Side-chain swaps in a nanobody modelled against Cas2

The target is the bacterial CRISPR-associated endoribonuclease Cas2: MKTKKSKNSIIICYDISNTKVRTKFSKFLEKYGVRLQMSVFELEHSTRLLNVIEEQIKQYFEPLFEDCDSIFIFYTNLNKAVRYGASKHLDNGLIFLDFTEGG

The starting binder is a nanobody (VHH): QVQLQESGGGLVQAGGSLRLSCAASGNISDFYAIGWYRQAPGKEREFVAAIISEGRTNYADSVKGRFTISRDNAKNTVYLQMNSLKPEDTAVYYCASDAGDYWGQGTQVTVSS

The site on the target comprises Lys20, Val21, Lys24, Gln59, Tyr60 and Phe61 in helices, and Asn18, Pro63, Leu64, Phe65, Glu66 and Asp67 in loops. Every structure and effect reported here comes from a computed prediction of the interface, not from measurement. Numbering is sequential along each chain rather than by an antibody scheme. All swaps are in the binder, and each mutant is made from and compared with the running best, initially the starting nanobody.

The mutant p.Tyr32Leu/p.Gly100Asn is predicted to impair binding severely. In CDR1, Tyr32 lies against target Asn18 and Val21 and hydrogen-bonds to Glu66 and the Leu64 backbone, while Gly100 in CDR3 only grazes target Lys24. The mutant cannot be placed reliably, so its contacts are unknown. Leucine lacks both the ring and the hydroxyl of tyrosine, a plausible cost, though Asn100 may contribute.

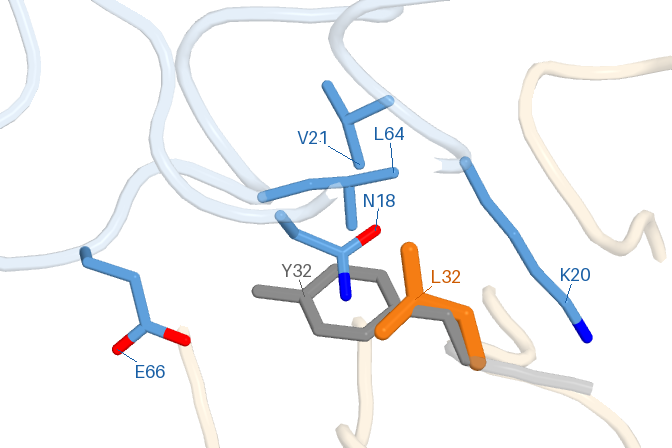
The p.Tyr32Leu swap, overlaid on the earlier pose, with the old side chain gray, the new one orange and target residues including Asn18, Val21, Leu64 and Glu66 blue. These views use one predicted model apiece and draw its polar contacts as dashes; the text follows the consensus of the predictions, so the two can differ.

With p.Asn58Ser/p.Asp101Glu, the modelled interface improves, and this becomes the running best. Ser58 in CDR2 keeps the hydrogen bond that asparagine makes to the target Pro63 backbone, using a shorter side chain. In CDR3, Asp101 forms a salt bridge with target Lys24, whereas Glu101 hardly reaches it. These contacts do not explain the gain, but they suggest that this salt bridge is dispensable.

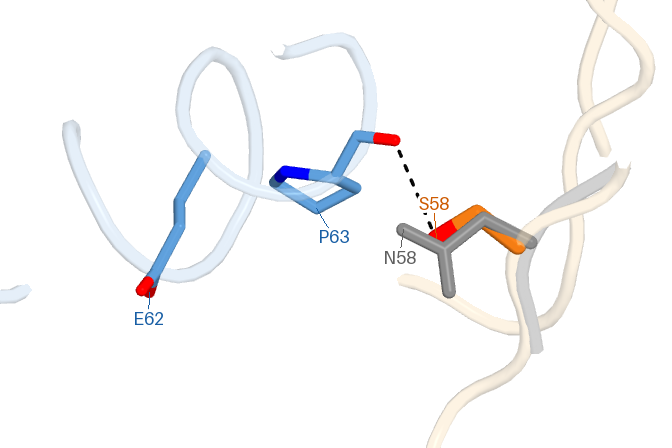
The p.Asn58Ser swap beside target Glu62 and Pro63.

The modelled interface deteriorates sharply with p.Asp98Ser/p.Ala99Leu in CDR3, and no dependable pose emerges. Asp98 normally rests against target Lys20 and forms a salt bridge with it, which neutral serine cannot do. Ala99 sits against target Lys24 and Phe61, where leucine may be too long. Either swap could be responsible.

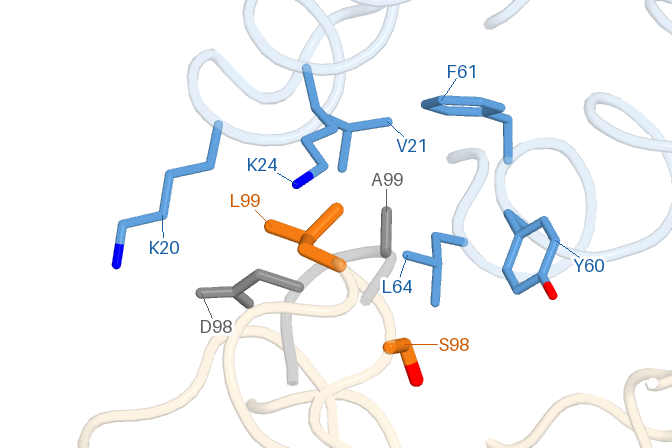
The p.Asp98Ser/p.Ala99Leu swaps near target Lys20, Val21, Lys24 and Phe61.

For p.Arg56Tyr/p.Gly100Tyr, the prediction is much weaker binding, with no trustworthy placement. Arg56 in CDR2 hydrogen-bonds to the target Phe65 backbone and pairs with Glu66. Tyrosine removes the positive charge facing this acidic loop. Position 100 also gains a large ring where it had no side chain, and the two effects cannot be separated here.

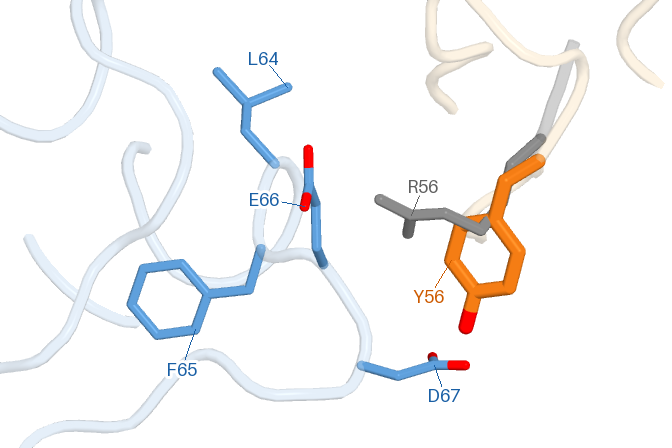
The p.Arg56Tyr swap beside target Phe65, Glu66 and Asp67.

The CDR2 pair p.Ala50Ser/p.Ile52Gln is predicted to impair binding greatly. Ile52 packs against target Leu64, and Ala50 lies at the edge of contact with the same residue. Both swaps bring polar groups toward this hydrophobic side chain, where they could shed water without finding a partner. This remains an inference, since the mutant has no convincing pose.

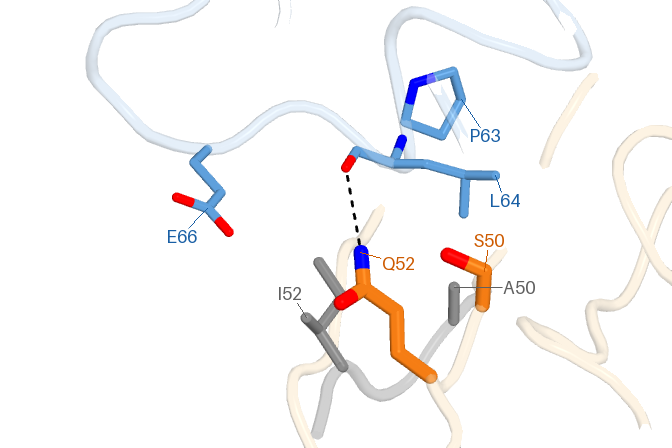
The p.Ala50Ser/p.Ile52Gln swaps near target Pro63, Leu64 and Glu66.

Introducing p.Phe31Gly/p.Asp98Tyr makes the modelled interface deteriorate badly and leaves the binder's position uncertain. Phe31 in CDR1 only brushes target Lys20, although glycine there could loosen the loop. Tyr98 cannot supply the negative charge that Asp98 offers Lys20, so the loss of that salt bridge is again a candidate cause.

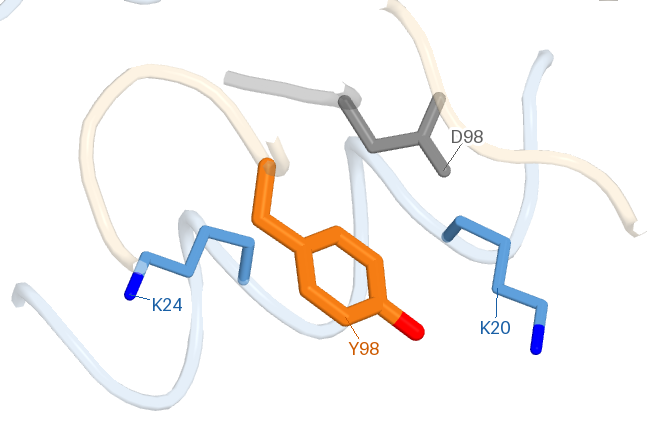
The p.Asp98Tyr swap near target Lys20 and Lys24.

A large predicted loss of binding follows p.Tyr32Phe/p.Arg56Thr, and the complex cannot be modelled with confidence. Tyr32 packs against target Asn18, Val21, Leu64 and Glu66 and hydrogen-bonds to the last two. Phenylalanine keeps the ring but drops the hydroxyl, while threonine lacks the reach and charge with which Arg56 engages target Phe65 and Glu66. Both swaps thus remove polar groups facing the same loop.

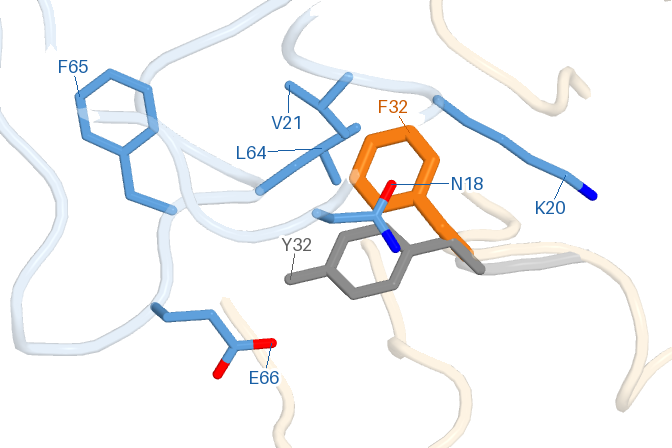
The p.Tyr32Phe swap, overlaid on the earlier pose, near target Asn18, Val21, Leu64 and Glu66.

The CDR3 mutant p.Ala99Val/p.Gly100Tyr is predicted to improve binding and becomes the running best. Where alanine touches target Lys24 and Phe61, Val99 packs against Lys20, Val21, Lys24 and Leu64, and its backbone hydrogen-bonds to Lys24. Tyr100 replaces a glancing contact with packing on target Tyr60 and Leu64 and a hydrogen bond to the Tyr60 backbone. Elsewhere, framework Tyr37 gains a hydrogen bond to the target Gln59 backbone and Ser58 settles against target Pro63, while the binder's Asp30 loses its backbone bond to Lys20.

Together the larger side chains appear to cover more nonpolar surface, including the hydrocarbon stems of the lysines. Since Tyr100 is accommodated here, its earlier poor showing more likely reflects p.Arg56Tyr, unless it depends on Val99.

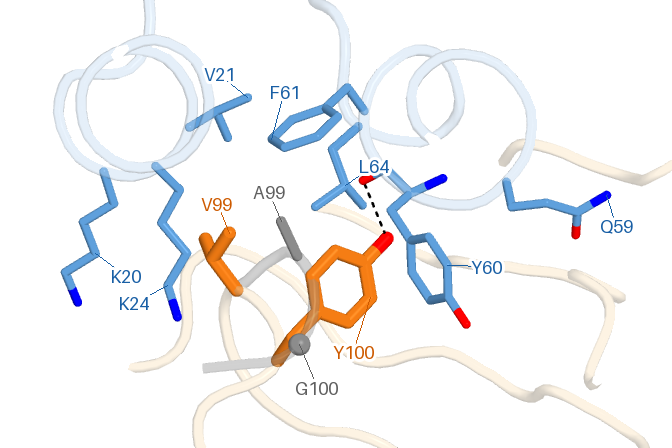
The p.Ala99Val/p.Gly100Tyr swaps among target Lys20, Val21, Lys24, Tyr60 and Leu64.

With p.Tyr32Leu/p.Val99Met, predicted binding falls steeply and no reliable pose is found. Leu32 again removes the tyrosine that lies on target Asn18 and Val21 and bonds to the Leu64 backbone. Methionine is hydrophobic like valine, but longer and more flexible, and may fit poorly among target Lys20, Val21, Lys24 and Leu64.

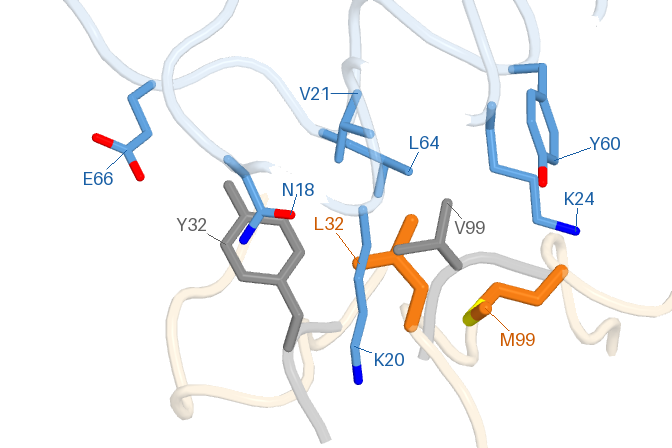
The p.Tyr32Leu/p.Val99Met swaps near target Asn18, Val21, Lys24 and Leu64.

The swaps p.Tyr32Ser/p.Tyr100Asp cause the modelled interface to deteriorate drastically, leaving its geometry unresolved. Serine has a hydroxyl but is probably too short to stand in for Tyr32 at target Val21 and Leu64. Aspartate puts a charge where Tyr100 covers target Tyr60 and Leu64, a largely nonpolar surface that is unlikely to suit it.

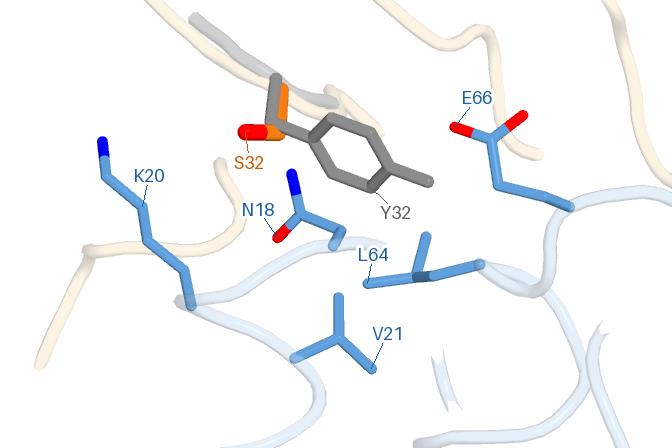
The p.Tyr32Ser swap, overlaid on the earlier pose, near target Asn18, Val21 and Leu64.

The mutant p.Arg56Tyr/p.Tyr100Phe is predicted to impair binding heavily and cannot be positioned with any certainty. Arg56 now only skims target Glu66 and Asp67, though its charge may still attract them. Phe100 lacks the hydroxyl that can bond to the target Tyr60 backbone. Either loss could matter.

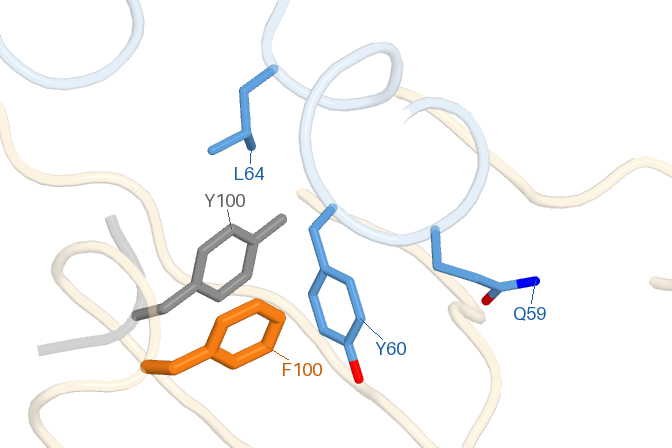
The p.Tyr100Phe swap, overlaid on the earlier pose, near target Gln59, Tyr60 and Leu64.

For p.Val99Asp/p.Tyr100Met, the modelled interface deteriorates greatly. Asp99 keeps the backbone hydrogen bond to target Lys24 but loses valine's packing, and forms no salt bridge despite the nearby lysines. Met100 lies against target Lys24, Tyr60 and Phe61, without the Tyr60 backbone bond or the Leu64 contact. The binder's Ala33 also leaves Leu64, and its Tyr37 loses the bond to Gln59. This part of the site seems to favor nonpolar fit over added charge.

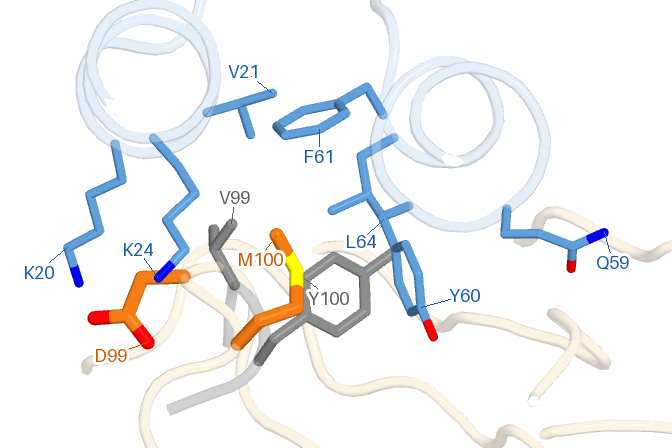
The p.Val99Asp/p.Tyr100Met swaps near target Lys20, Lys24, Tyr60, Phe61 and Leu64.

Predicted binding is far weaker with p.Tyr32Asp/p.Asp98Arg, which yields no credible pose. Asp32 replaces the ring against target Asn18 and Val21 with a short acid, not far from acidic Glu66. Arg98 reverses the charge facing target Lys20, probably turning attraction into repulsion.

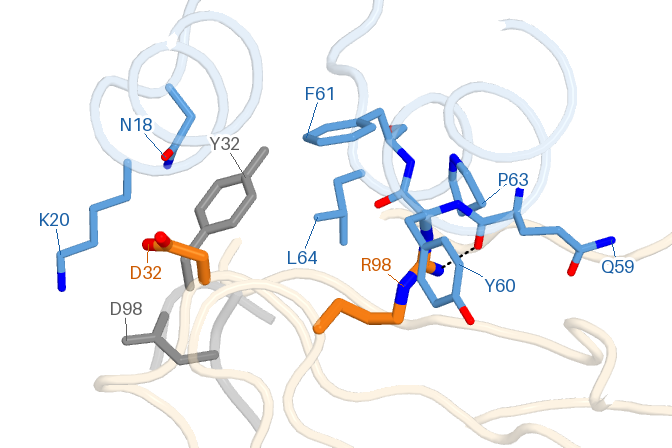
The p.Tyr32Asp/p.Asp98Arg swaps with target Asn18, Lys20, Tyr60 and Leu64.

With p.Ile34Met/p.Arg56Lys, the modelled interface improves, and the mutant takes over as the running best. Lys56 hydrogen-bonds to the target Phe65 backbone and forms a salt bridge with Asp67, where arginine has only marginal contact. The binder's Ile52 also gains packing on target Glu66. Lysine keeps the positive charge in a slimmer group that may fit this loop better. Position 34 in CDR1 has no steady target contact before or after, but an indirect contribution from methionine cannot be excluded.

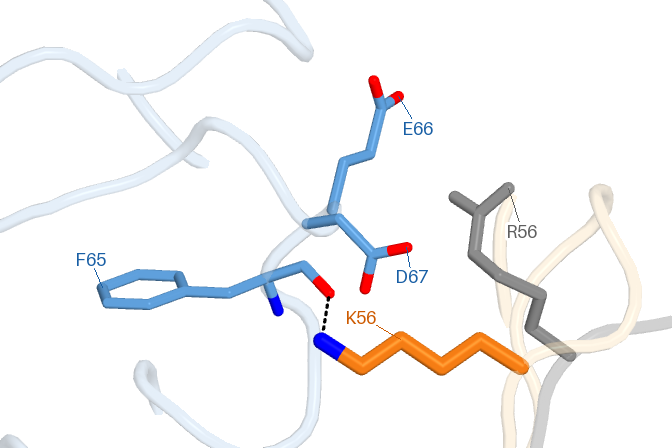
The p.Arg56Lys swap beside target Phe65, Glu66 and Asp67.

The pair p.Ile52His/p.Asp98Leu is predicted to impair binding substantially. His52 stays on target Leu64 and adds a hydrogen bond to the Pro63 backbone, but leaves Glu66. Leu98 touches target Leu64 and gives up the packing and salt bridge with Lys20. Although the binder's Tyr32 gains a hydrogen bond to Glu66, its Ser58 loses hold of Pro63 and its Ala33 comes off Leu64. The new bonds apparently do not make up for these losses.

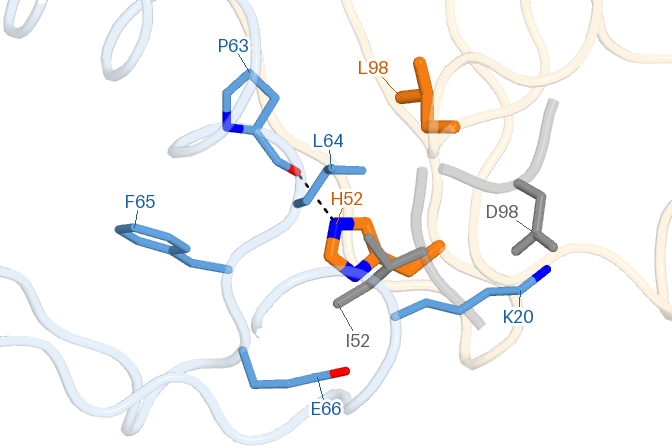
The p.Ile52His/p.Asp98Leu swaps near target Lys20, Pro63, Leu64 and Glu66.

The mutant p.Glu54Arg/p.Glu101Tyr leaves predicted binding essentially unchanged and is not carried forward. In CDR2, Glu54 sits close to the like charge of target Glu66, whereas Arg54 forms salt bridges with Glu66 and Asp67. Tyr101, like glutamate, scarcely meets target Lys24. The binder's Tyr32 gains a bond to Glu66, while its Ile52 loses packing there. The better charge pairing brings no net benefit, perhaps because water competes for such salt bridges.

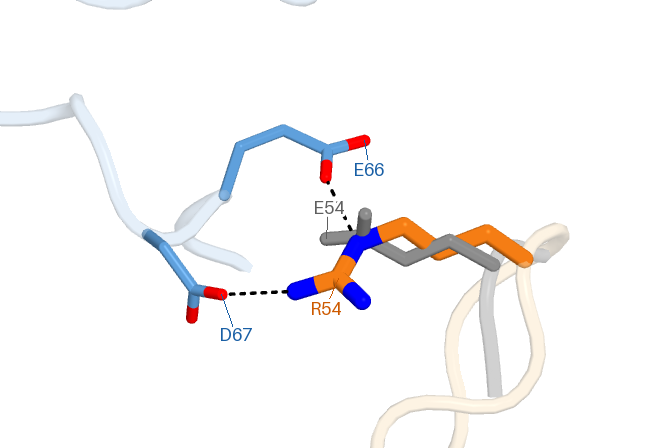
The p.Glu54Arg swap beside target Glu66 and Asp67.

The modelled interface deteriorates sharply with p.Ser58Leu/p.Tyr100Phe. Leu58 still touches target Pro63 and Phe100 packs against target Lys24, Tyr60, Phe61 and Leu64, but the hydrogen bonds to the Pro63 and Tyr60 backbones are gone. The binder's Glu101 gains a salt bridge with Lys24 and framework Trp103 packs on Tyr60, while Ala33 and Ile52 lose contact with target Leu64 and Glu66, respectively. Extra packing seems a poor substitute for the two hydroxyls, though their separate roles are unresolved.

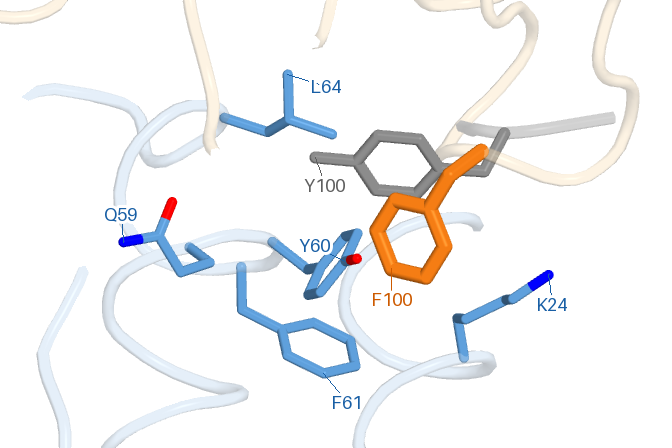
The p.Tyr100Phe swap near target Lys24, Tyr60, Phe61 and Leu64.

The swaps p.Asp98Pro/p.Glu101Asn are predicted to impair binding severely. Pro98 touches target Leu64 and makes a backbone hydrogen bond to Lys24, but the Lys20 salt bridge disappears. Asn101 loses an already faint contact. The binder's Tyr100 gains packing on Lys20, while its Ala33, Tyr37 and Val99 lose their links to target Leu64, Gln59 and Val21, respectively. Proline may reshape CDR3 as well as remove its charge pairing.

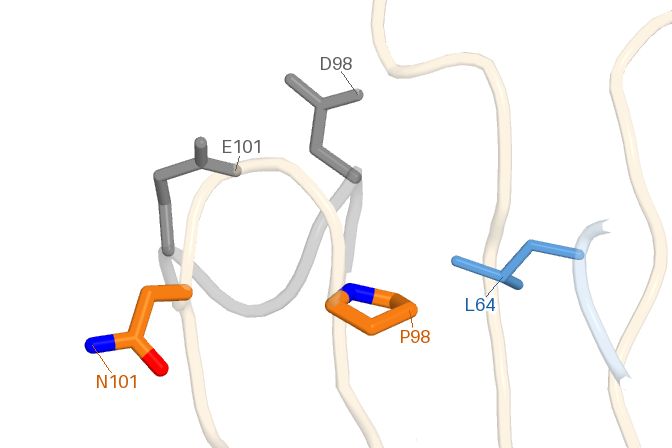
The p.Asp98Pro/p.Glu101Asn swaps near target Leu64, with the earlier binder overlaid on the new pose.

The best design overall carries p.Ile34Met/p.Arg56Lys/p.Asn58Ser/p.Ala99Val/p.Gly100Tyr/p.Asp101Glu. It is predicted to bind far better than the starting nanobody, although its modelled interface is only moderately confident.

Its sequence is: QVQLQESGGGLVQAGGSLRLSCAASGNISDFYAMGWYRQAPGKEREFVAAIISEGKTSYADSVKGRFTISRDNAKNTVYLQMNSLKPEDTAVYYCASDVYEYWGQGTQVTVSS

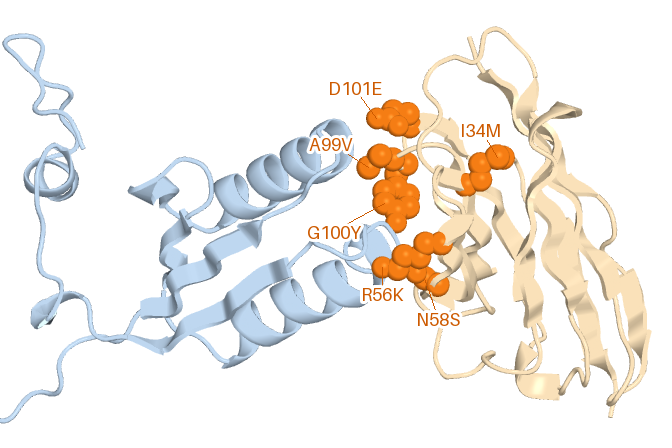
The final complex, with the target pale blue, the binder pale orange and side chains that differ from the start as orange spheres.

The predictions favor a binder that surrounds target Leu64 with nonpolar surface, here from Tyr32, Ala33, Ile52, Val99 and Tyr100. Position 99 suits a compact hydrophobic side chain. Tyrosine at 32 and 100 combines packing with hydrogen bonds to the target backbone, and a small polar residue at 58 bonds to target Pro63. Framework Tyr37 and Phe47 support the contact around target Gln59, Tyr60 and Pro63. Charge is favored at two places: aspartate at 98 opposite target Lys20, and a basic residue at 56, lysine in the best design, facing target Glu66 and Asp67. Salt bridges from positions 54 and 101 appear optional.

The predictions disfavor replacing either tyrosine, even with phenylalanine, removing the charge at 56 or 98, making position 52 polar, putting leucine at 58, or placing a long or acidic side chain at 99. Because the swaps are all made in pairs, these preferences are inferences, best supported where a pattern recurs, as at positions 32, 56, 98 and 100.